Designing an antibody Fv against a thioredoxin family protein

The target, a thioredoxin family protein from Betaproteobacteria, presents a site made largely of loops, where exposed aromatic rings lie among charged side chains and open stretches of backbone. A binder must cover the rings without leaving nearby polar groups stripped of water and short of partners. All structures and outcomes described here are computed, and none comes from an assay.

Target sequence: MTINKIAQGLHRLLLASLLVLGLAQAALAEPARAYTDAAFKAAMAEGKAVLVEVHADWCPACKKQAPLLDALSQEAPYTTIVRFRVDFDQPGTALKTLKVNSQASLLLFKGNKEIARSAFDLDPRSIRTMLAKAG

Starting Fv: VH: QVQLVQSGAEVKKPGASVKVSCKASGYTFTDDKIHWVRQAPGQRLEWMGWILPDSGKTRYSQKFQDRVTITRDTSTTTAYMELSSLRSEDTAVYYCALEDDDDPLFRLTIWGQGTMVTVSS VL: DIVMTQSPDSLAVSLGERATINCKSSQSDPNSSASYFQLAWYQQKPGQPPNLLIYWLSKRASGVPDRFSGSGSGTDFTLTISSLQAEDVAVYYCHQQRGYRETFGGGTKVEIK

Predicted structure:
């Protein structure tokens, strides 16, 4: 076995190890989707944890909340939470169905049940504590 | 430094319309809502509505939605409130107020000086 | 729309004593874990526009003395002036910006006894 074949074997093992590590780090959360009753019910029927975010573009709290949710959703325990966004100005039936009366509301679901909700929560620690209930 | 300067007092007859202006100085119109709030003599503050100066999007109180129109002119940094079909109950001081967009929490930090509108026959 | 009900309508308090003003909302969010409400308090002196005192339930606006504090939960909110000063004679309003439309309370006039 030549030195050249040993070096190629080590090089392939290093490349394979880097690919495995890269793939392990590539599990990113999906961005929030527009809320529809159909997509919400489908995610619930699959037994997924679901976060519903009620947003208005004119709402300063909503503007600050959105990047906090994006950042927290990238943390490993939370990357599998399915996120929906309700447009508070064009909510369809969502606000009535979910019994929401406020922009900047967060609703967390698991096991076909609502397990937490909040309004105007801008504290990353408080939001993280809520998301942890899904785990 | 931001200031809101309103147009002067007006005397109107019932059935007329009034248009009150609110000029923002030291400020470029952005996403910050401009609110209109009125106060009849000895009475509480009443929220009438707001406008987003950038888009022109408005929201009105249910009480006033059929009679109030809020507009703006971005070139002059001026908001306007027009109230139609005036009644004696519309006699009030009318304020504009600016929502502070630098804080994610709603608050009305800057108020105009008020415009007295008197409706009398 | 959310109705904000203030009590009392007027309040007479001796200089240096505590003044307590209540505001009740017709609606609350069930089981909210956040203490952050879109509730503000305004002070209005005769012939002047309102001035912001408290926002986000309990945060003092810039330049507001420590004797002013806001608190509350659910539907019940309180403005407290811990030691009334002569310059605190005014009408006080609560204000909410929750939902599609905003509402003010009816006001509480604070006077020196």
């Amino acid at each position: 076995m030549t030195i050249n074949k040993i070096a190629q074997g080590l090089h392939r093992l290093l490349l394979a190890s880097l690919l495995v590590l890269g793939l392990a780090q590539a599990a990113l959360a999906e961005p929030a989707r527009a809320y529809t009753d159909a997509a919400f019910k489908a995610a619930m029927a699959e037994g997924k944890a679901v976060l519903v975010e009620v947003h208005a573009d004119w709402c300063p709290a909503c503007k600050k909340q959105a990047p906090l949710l994006d950042a927290l959703s990238q943390e490993a325990p939370y990357t599998t939470i399915v996120r929906f966004r309700v447009d508070f100005d064009q909510p369809g039936t969502a606000l009535k169905t979910l019994k929401v009366n406020s922009q900047a509301s967060l609703l967390l679901f698991k096991g076909n049940k609502e397990i937490a909700r909040s309004a105007f929560d801008l504290d990353p620690r408080s939001i993280r504590t809520m998301l942890a209930k899904a785990g | 430094q931001v200031q809101l300067v309103q147009s002067g007092a007006e005397v109107k007859k019932p059935g007329a319309s009034v248009k009150v202006s609110c000029k923002a100085s030291g400020y470029t119109f952005t996403d910050d809502k401009i609110h209109w709030v009125r106060q009849a003599p000895g009475q509480r503050l009443e929220w009438m509505g707001w406008i987003l100066p950038d888009s022109g999007k408005t929201r009105y109180s249910q009480k006033f939605q059929d009679r109030v129109t809020i507009t703006r002119d971005t070139s002059t940094t001026t908001a306007y409130m027009e109230l139609s079909s005036l009644r004696s109950e519309d006699t009030a001081v009318y304020y504009c107020a600016l929502e502070d967009d630098d804080d994610p929490l709603f608050r009305l930090t800057i108020w105009g000086q008020g415009t007295m509108v008197t409706v009398s026959s | 729309d959310i109705v904000m009900t203030q009590s009392p309508d007027s309040l007479a308090v001796s200089l240096g004593e505590r003044a307590t003003i209540n505001c009740k909302s017709s609606q609350s969010d069930p089981n909210s874990s956040a203490s952050y409400f879109q509730l503000a308090w305004y002070q209005q002196k005769p012939g002047q526009p309102p001035n912001l005192l408290i926002y986000w339930l309990s945060k003092r606006a810039s330049g507001v003395p420590d004797r002013f504090s806001g608190s509350g939960s659910g539907t019940d909110f309180t403005l407290t002036i811990s030691s009334l000063q002569a310059e605190d004679v005014a009408v006080y309003y609560c204000h909410q910006q929750r939902g599609y439309r905003e509402t003010f309370g009816g006001g509480t006039k604070v006077e020196i006894k």

Residues are numbered sequentially along each chain, not by an antibody numbering scheme. At the start, the heavy chain surrounds target W58 and forms salt bridges with target K63 and D89. The light chain meets target F88, F120, L122 and the loop from N101 to Q103. Each trial alters the baseline, the best design so far.

Trial 1. The change is light-chain R98N, in CDR-L3, where the arginine hydrogen-bonds to target N101 and rests against S102. Compared with the baseline, it is predicted to reduce affinity sharply, and the starting design is kept. The variant has no reliable modelled pose. The starting arrangement may depend on the reach of arginine, which the shorter asparagine cannot match.

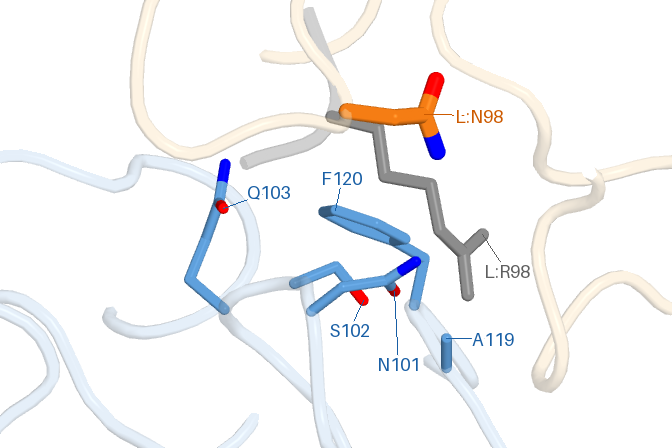
Light-chain R98N near target N101, S102 and Q103, with the old side chain gray, the new one orange and target residues blue. Each close-up shows one of several predicted models, with close polar atoms joined by dashes; the text follows the consensus of the predictions, so the two can differ.

Trial 2. Heavy-chain P104Y is combined with light-chain D29L and P30A. Heavy-chain P104 has no stable contact, while light-chain D29 grazes target N101, S102 and A119, and light-chain P30 grazes R117. For this variant, predicted affinity falls steeply, and the changes are dropped. No dependable pose emerges. Replacing two prolines and a charge could reshape CDR-H3 and CDR-L1, but the individual effects cannot be separated.

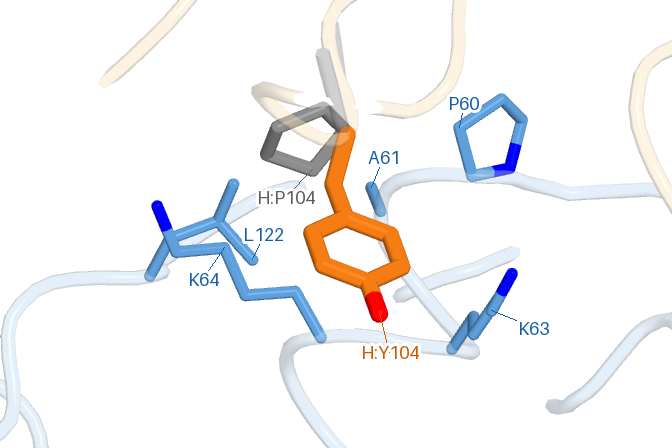
Heavy-chain P104Y near target P60, A61, K63 and K64.

Trial 3. Heavy-chain D31G and R59L accompany light-chain Y100F. The two heavy-chain residues form salt bridges with target K63 and D89, respectively, and the tyrosine touches target F88 and L95 while hydrogen-bonding to the F88 backbone. The variant shows much weaker predicted binding, so the baseline stands. Its placement on the target is uncertain. Losing two charge pairs and a hydroxyl at once probably costs too much, although no single loss can be blamed.

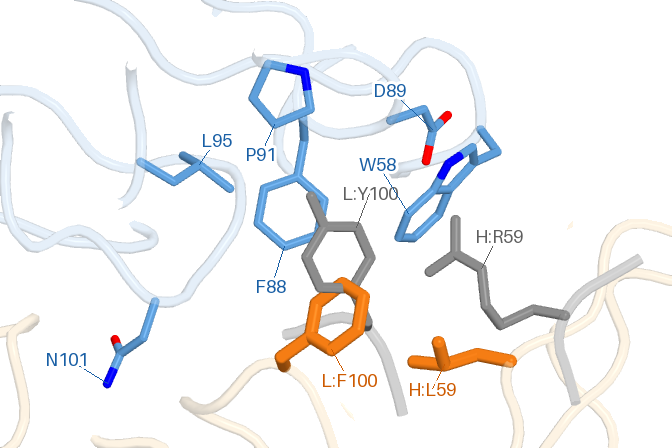
Light-chain Y100F and heavy-chain R59L near target W58, F88, D89 and L95.

Trial 4. Heavy-chain D102E and light-chain F37Y replace two residues that lack lasting target contacts. Together they are predicted to enhance affinity, and both enter the baseline. Heavy-chain E102 now makes a backbone hydrogen bond with target K64, while light-chain Y37 still has no regular partner. The new bond may help secure CDR-H3, but neither change is tested alone.

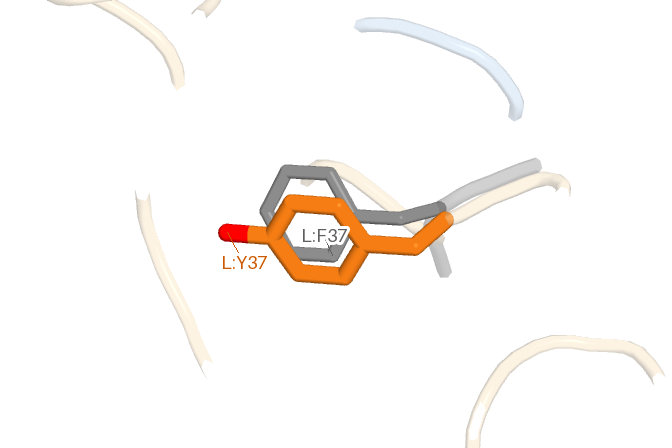
Light-chain F37Y, with no target residue close enough to be drawn.

Trial 5. Heavy-chain L52Y joins light-chain P30L and Y100W. Heavy-chain L52 lies against target W58, light-chain P30 has no persistent contact, and light-chain Y100 touches target F88 and hydrogen-bonds to its backbone. Predicted affinity rises, and all three changes are carried forward. The pose shifts, with heavy-chain Y52 contacting target D57 and W58 and hydrogen-bonding to K63 and the D57 backbone. Light-chain W100 gives up the tyrosine's hydrogen bond but spans target W58 and F88, while light-chain L30 remains unengaged. Larger rings plausibly enclose target W58 better, with the new hydroxyl serving its polar neighbours, though the credit belongs to the set.

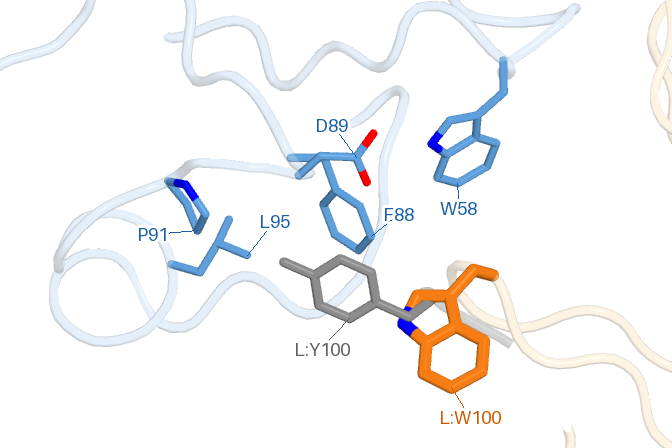
Light-chain Y100W near target W58, F88 and L95.

Trial 6. Heavy-chain F106D replaces a CDR-H3 phenylalanine that has no consistent contact with the target. The variant shows improved predicted binding and becomes the baseline. The aspartate sits against target P60, and light-chain A34 gains contact with target F120. Since no salt bridge appears, the benefit may come from removing an unused bulky ring and letting the loops settle closer.

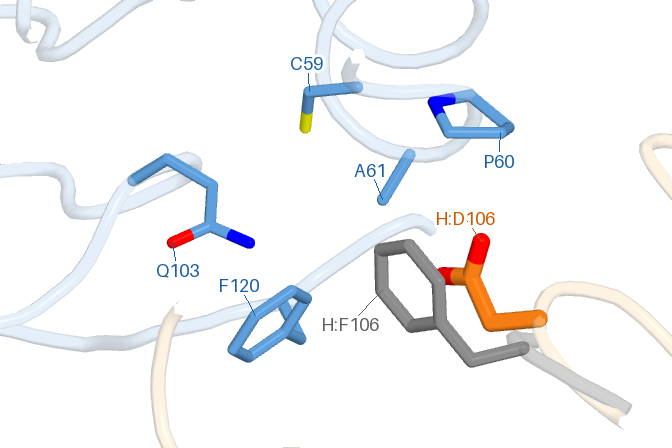
Heavy-chain F106D near target C59, P60 and A61.

Trial 7. Heavy-chain D106M is paired with light-chain G99V. The aspartate touches target P60, and the glycine makes a backbone hydrogen bond with target Q103. The pair is predicted to reduce affinity and is not kept. The pose moves: the methionine finds no stable partner, the valine meets target N101 instead of bonding to Q103, and heavy-chain P104 reaches target A61. Contacts are lost between heavy-chain Y52 and target D57, light-chain A34 and target F120, and light-chain W100 and target W58. Either replacement could have displaced the binder from its closer fit.

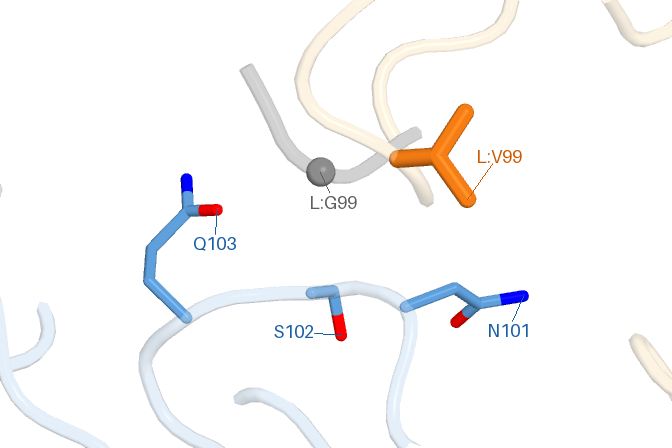
Light-chain G99V near target N101, S102 and Q103.

Trial 8. Light-chain G99P alters only the glycine whose backbone bonds to target Q103. Predicted affinity falls far below that of the baseline, which is retained. The variant cannot be placed with confidence. Proline lacks a backbone NH and restricts the chain's angles, so it probably disrupts this close approach. Valine also loses the Q103 bond, suggesting that the position needs glycine's small size or flexibility.

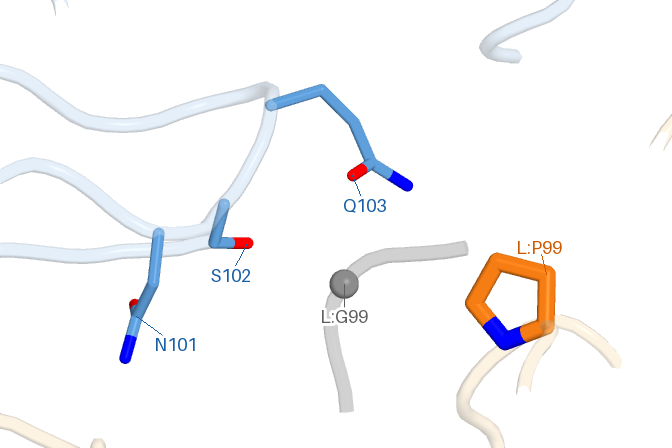
Light-chain G99P, laid onto the earlier design's pose, near target N101, S102 and Q103.

Trial 9. Heavy-chain Y52N comes with light-chain Y37W. The heavy-chain tyrosine contacts target D57 and W58 and hydrogen-bonds to K63, whereas the light-chain tyrosine only brushes target F120 and L122. The variant shows greatly reduced predicted binding and is set aside. No convincing pose is found. Asparagine offers little of the nonpolar surface that leucine or tyrosine presents to target W58, but crowding by the new tryptophan is also possible.

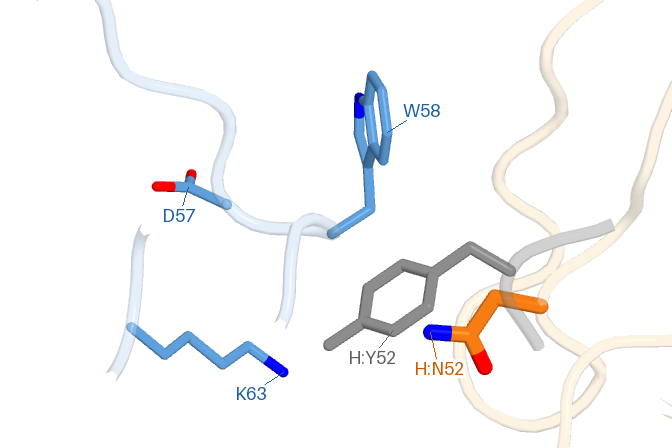
Heavy-chain Y52N near target D57, W58 and K63.

Trial 10. Heavy-chain E99Q is combined with light-chain W100Y. The glutamate lightly touches target P60, and the tryptophan lies against target W58 and F88. These changes are predicted to reduce affinity greatly, and neither is kept. The glutamine still skims P60, while the tyrosine contacts only F88. Heavy-chain R59 gains contact with target W58 and heavy-chain D101 pairs with target K63, but the hydrogen bonds from heavy-chain K33 to the W58 backbone and from light-chain G99 to target Q103 disappear. The smaller ring may loosen the fit, or the lost charge may unsettle CDR-H3.

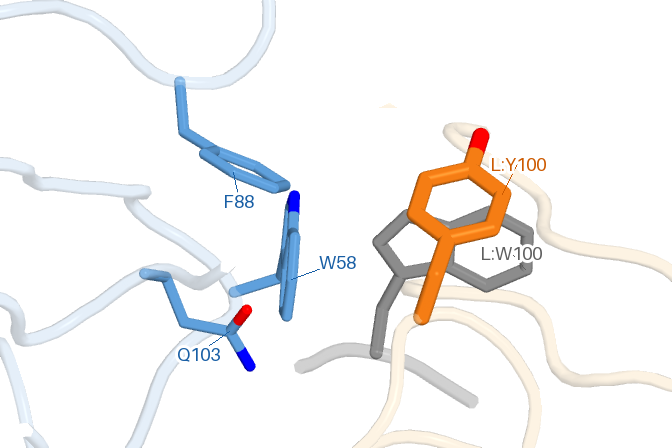
Light-chain W100Y near target W58, F88 and Q103.

Trial 11. Heavy-chain K33M replaces the CDR-H1 lysine that hydrogen-bonds to the backbone of target W58. Predicted affinity falls markedly, leaving the baseline in place. Methionine rests against W58 but cannot donate that bond. Heavy-chain D31 gains a backbone hydrogen bond with target K63, while light-chain A34 loses target F120. Because methionine is close to lysine in size, the charged amino group is probably what matters.

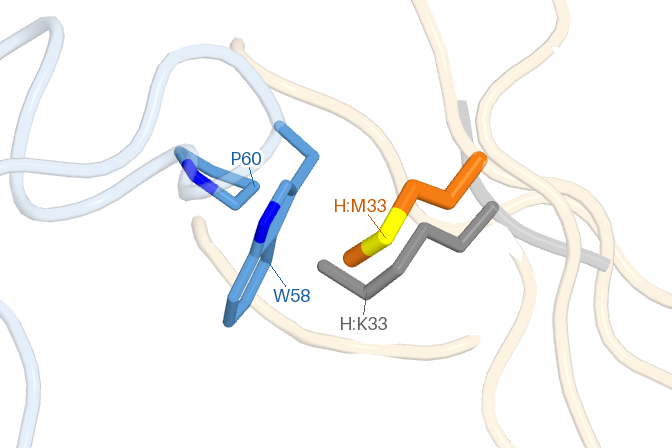
Heavy-chain K33M near target W58 and P60.

Trial 12. Heavy-chain W50S replaces a CDR-H2 tryptophan that lies against target W58. The variant shows far weaker predicted binding and is discarded. Its modelled pose is unreliable. Serine probably leaves a gap where the broad indole covered the target's ring, and it may also give neighbouring binder loops less support.

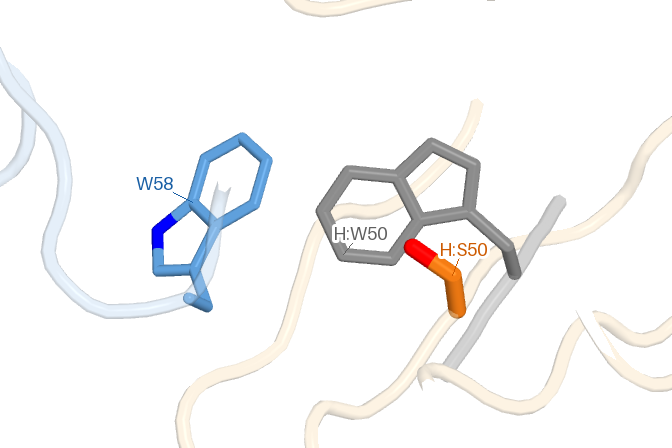
Heavy-chain W50S beside target W58.

Trial 13. Heavy-chain K33F puts an aromatic ring in place of the lysine bonded to the target W58 backbone. It is predicted to reduce affinity severely, so the lysine stays. No well-defined pose results. Like methionine, phenylalanine offers no side-chain donor, which supports the inference that nonpolar contact cannot replace this hydrogen bond.

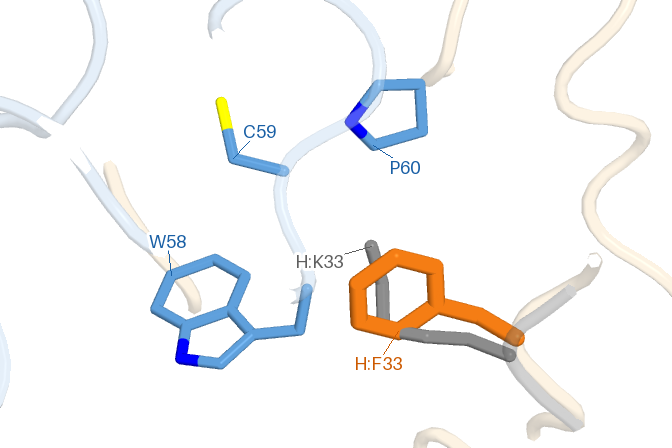
Heavy-chain K33F, laid onto the earlier design's pose, near target W58, C59 and P60.

Trial 14. Light-chain R98L replaces an arginine that, in the current baseline, no longer holds a stable target contact. Predicted affinity rises, and the change is kept. Leucine only grazes target N101, and light-chain W100 loses target F88. However, light-chain S28 gains a backbone hydrogen bond with target N101, light-chain D29 hydrogen-bonds to target S102, and heavy-chain D31 makes a backbone hydrogen bond with target K63. Removing the idle arginine may let CDR-L1 approach the target. The contrast with trial 1 could reflect the different replacement or the fact that the arginine was then still engaged.

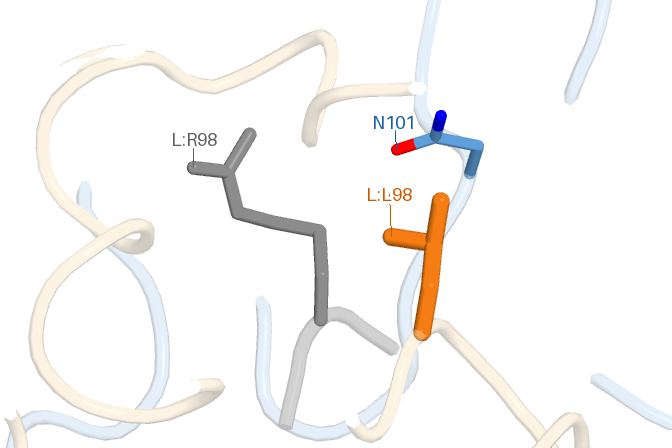
Light-chain R98L near target N101.

The design from trial 14 is the best overall, with a confidently modelled interface and much stronger predicted binding than the start. It carries heavy-chain L52Y, D102E and F106D, and light-chain P30L, F37Y, R98L and Y100W.

Final Fv: VH: QVQLVQSGAEVKKPGASVKVSCKASGYTFTDDKIHWVRQAPGQRLEWMGWIYPDSGKTRYSQKFQDRVTITRDTSTTTAYMELSSLRSEDTAVYYCALEDDEDPLDRLTIWGQGTMVTVSS VL: DIVMTQSPDSLAVSLGERATINCKSSQSDLNSSASYYQLAWYQQKPGQPPNLLIYWLSKRASGVPDRFSGSGSGTDFTLTISSLQAEDVAVYYCHQQLGWRETFGGGTKVEIK

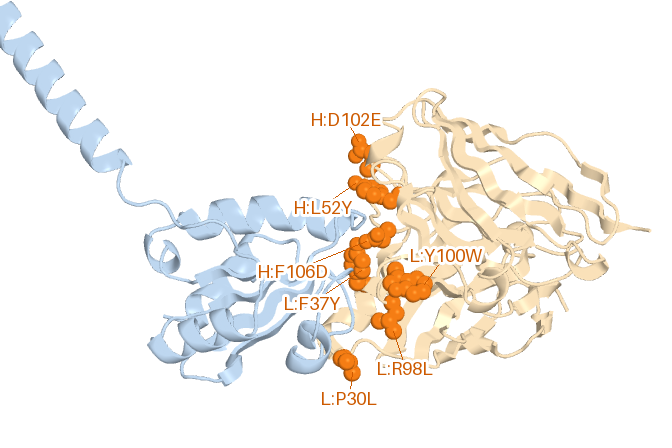
The whole final complex, with the target pale blue, the binder pale orange and side chains that differ from the start shown as orange spheres.

The predictions favor a binder that encloses target W58 with aromatic side chains while satisfying the backbone beside it. Heavy-chain W50 and K33 have the clearest support, the first as a broad ring and the second as a hydrogen-bond donor. Heavy-chain Y52 and light-chain W100 complete the enclosure, although they are tested only alongside other changes. Nearby, heavy-chain R59 supplies a positive partner for target D89, and heavy-chain L105 and D106 cover target P60, with aspartate preferred to phenylalanine at 106.

On the light chain, the predictions favor glycine at 99 for the backbone bond to target Q103 and, in the final setting, leucine over arginine at 98. CDR-L1 follows the target's surface: S28, D29 and L30 hydrogen-bond to target N101 and S102, N31 meets the strand from R117 to A119, and A34 and Y37 lie against target F120. The changes to avoid are a nonpolar residue at heavy-chain 33, a small one at heavy-chain 50, proline at light-chain 99, and the removal of several working polar contacts at once.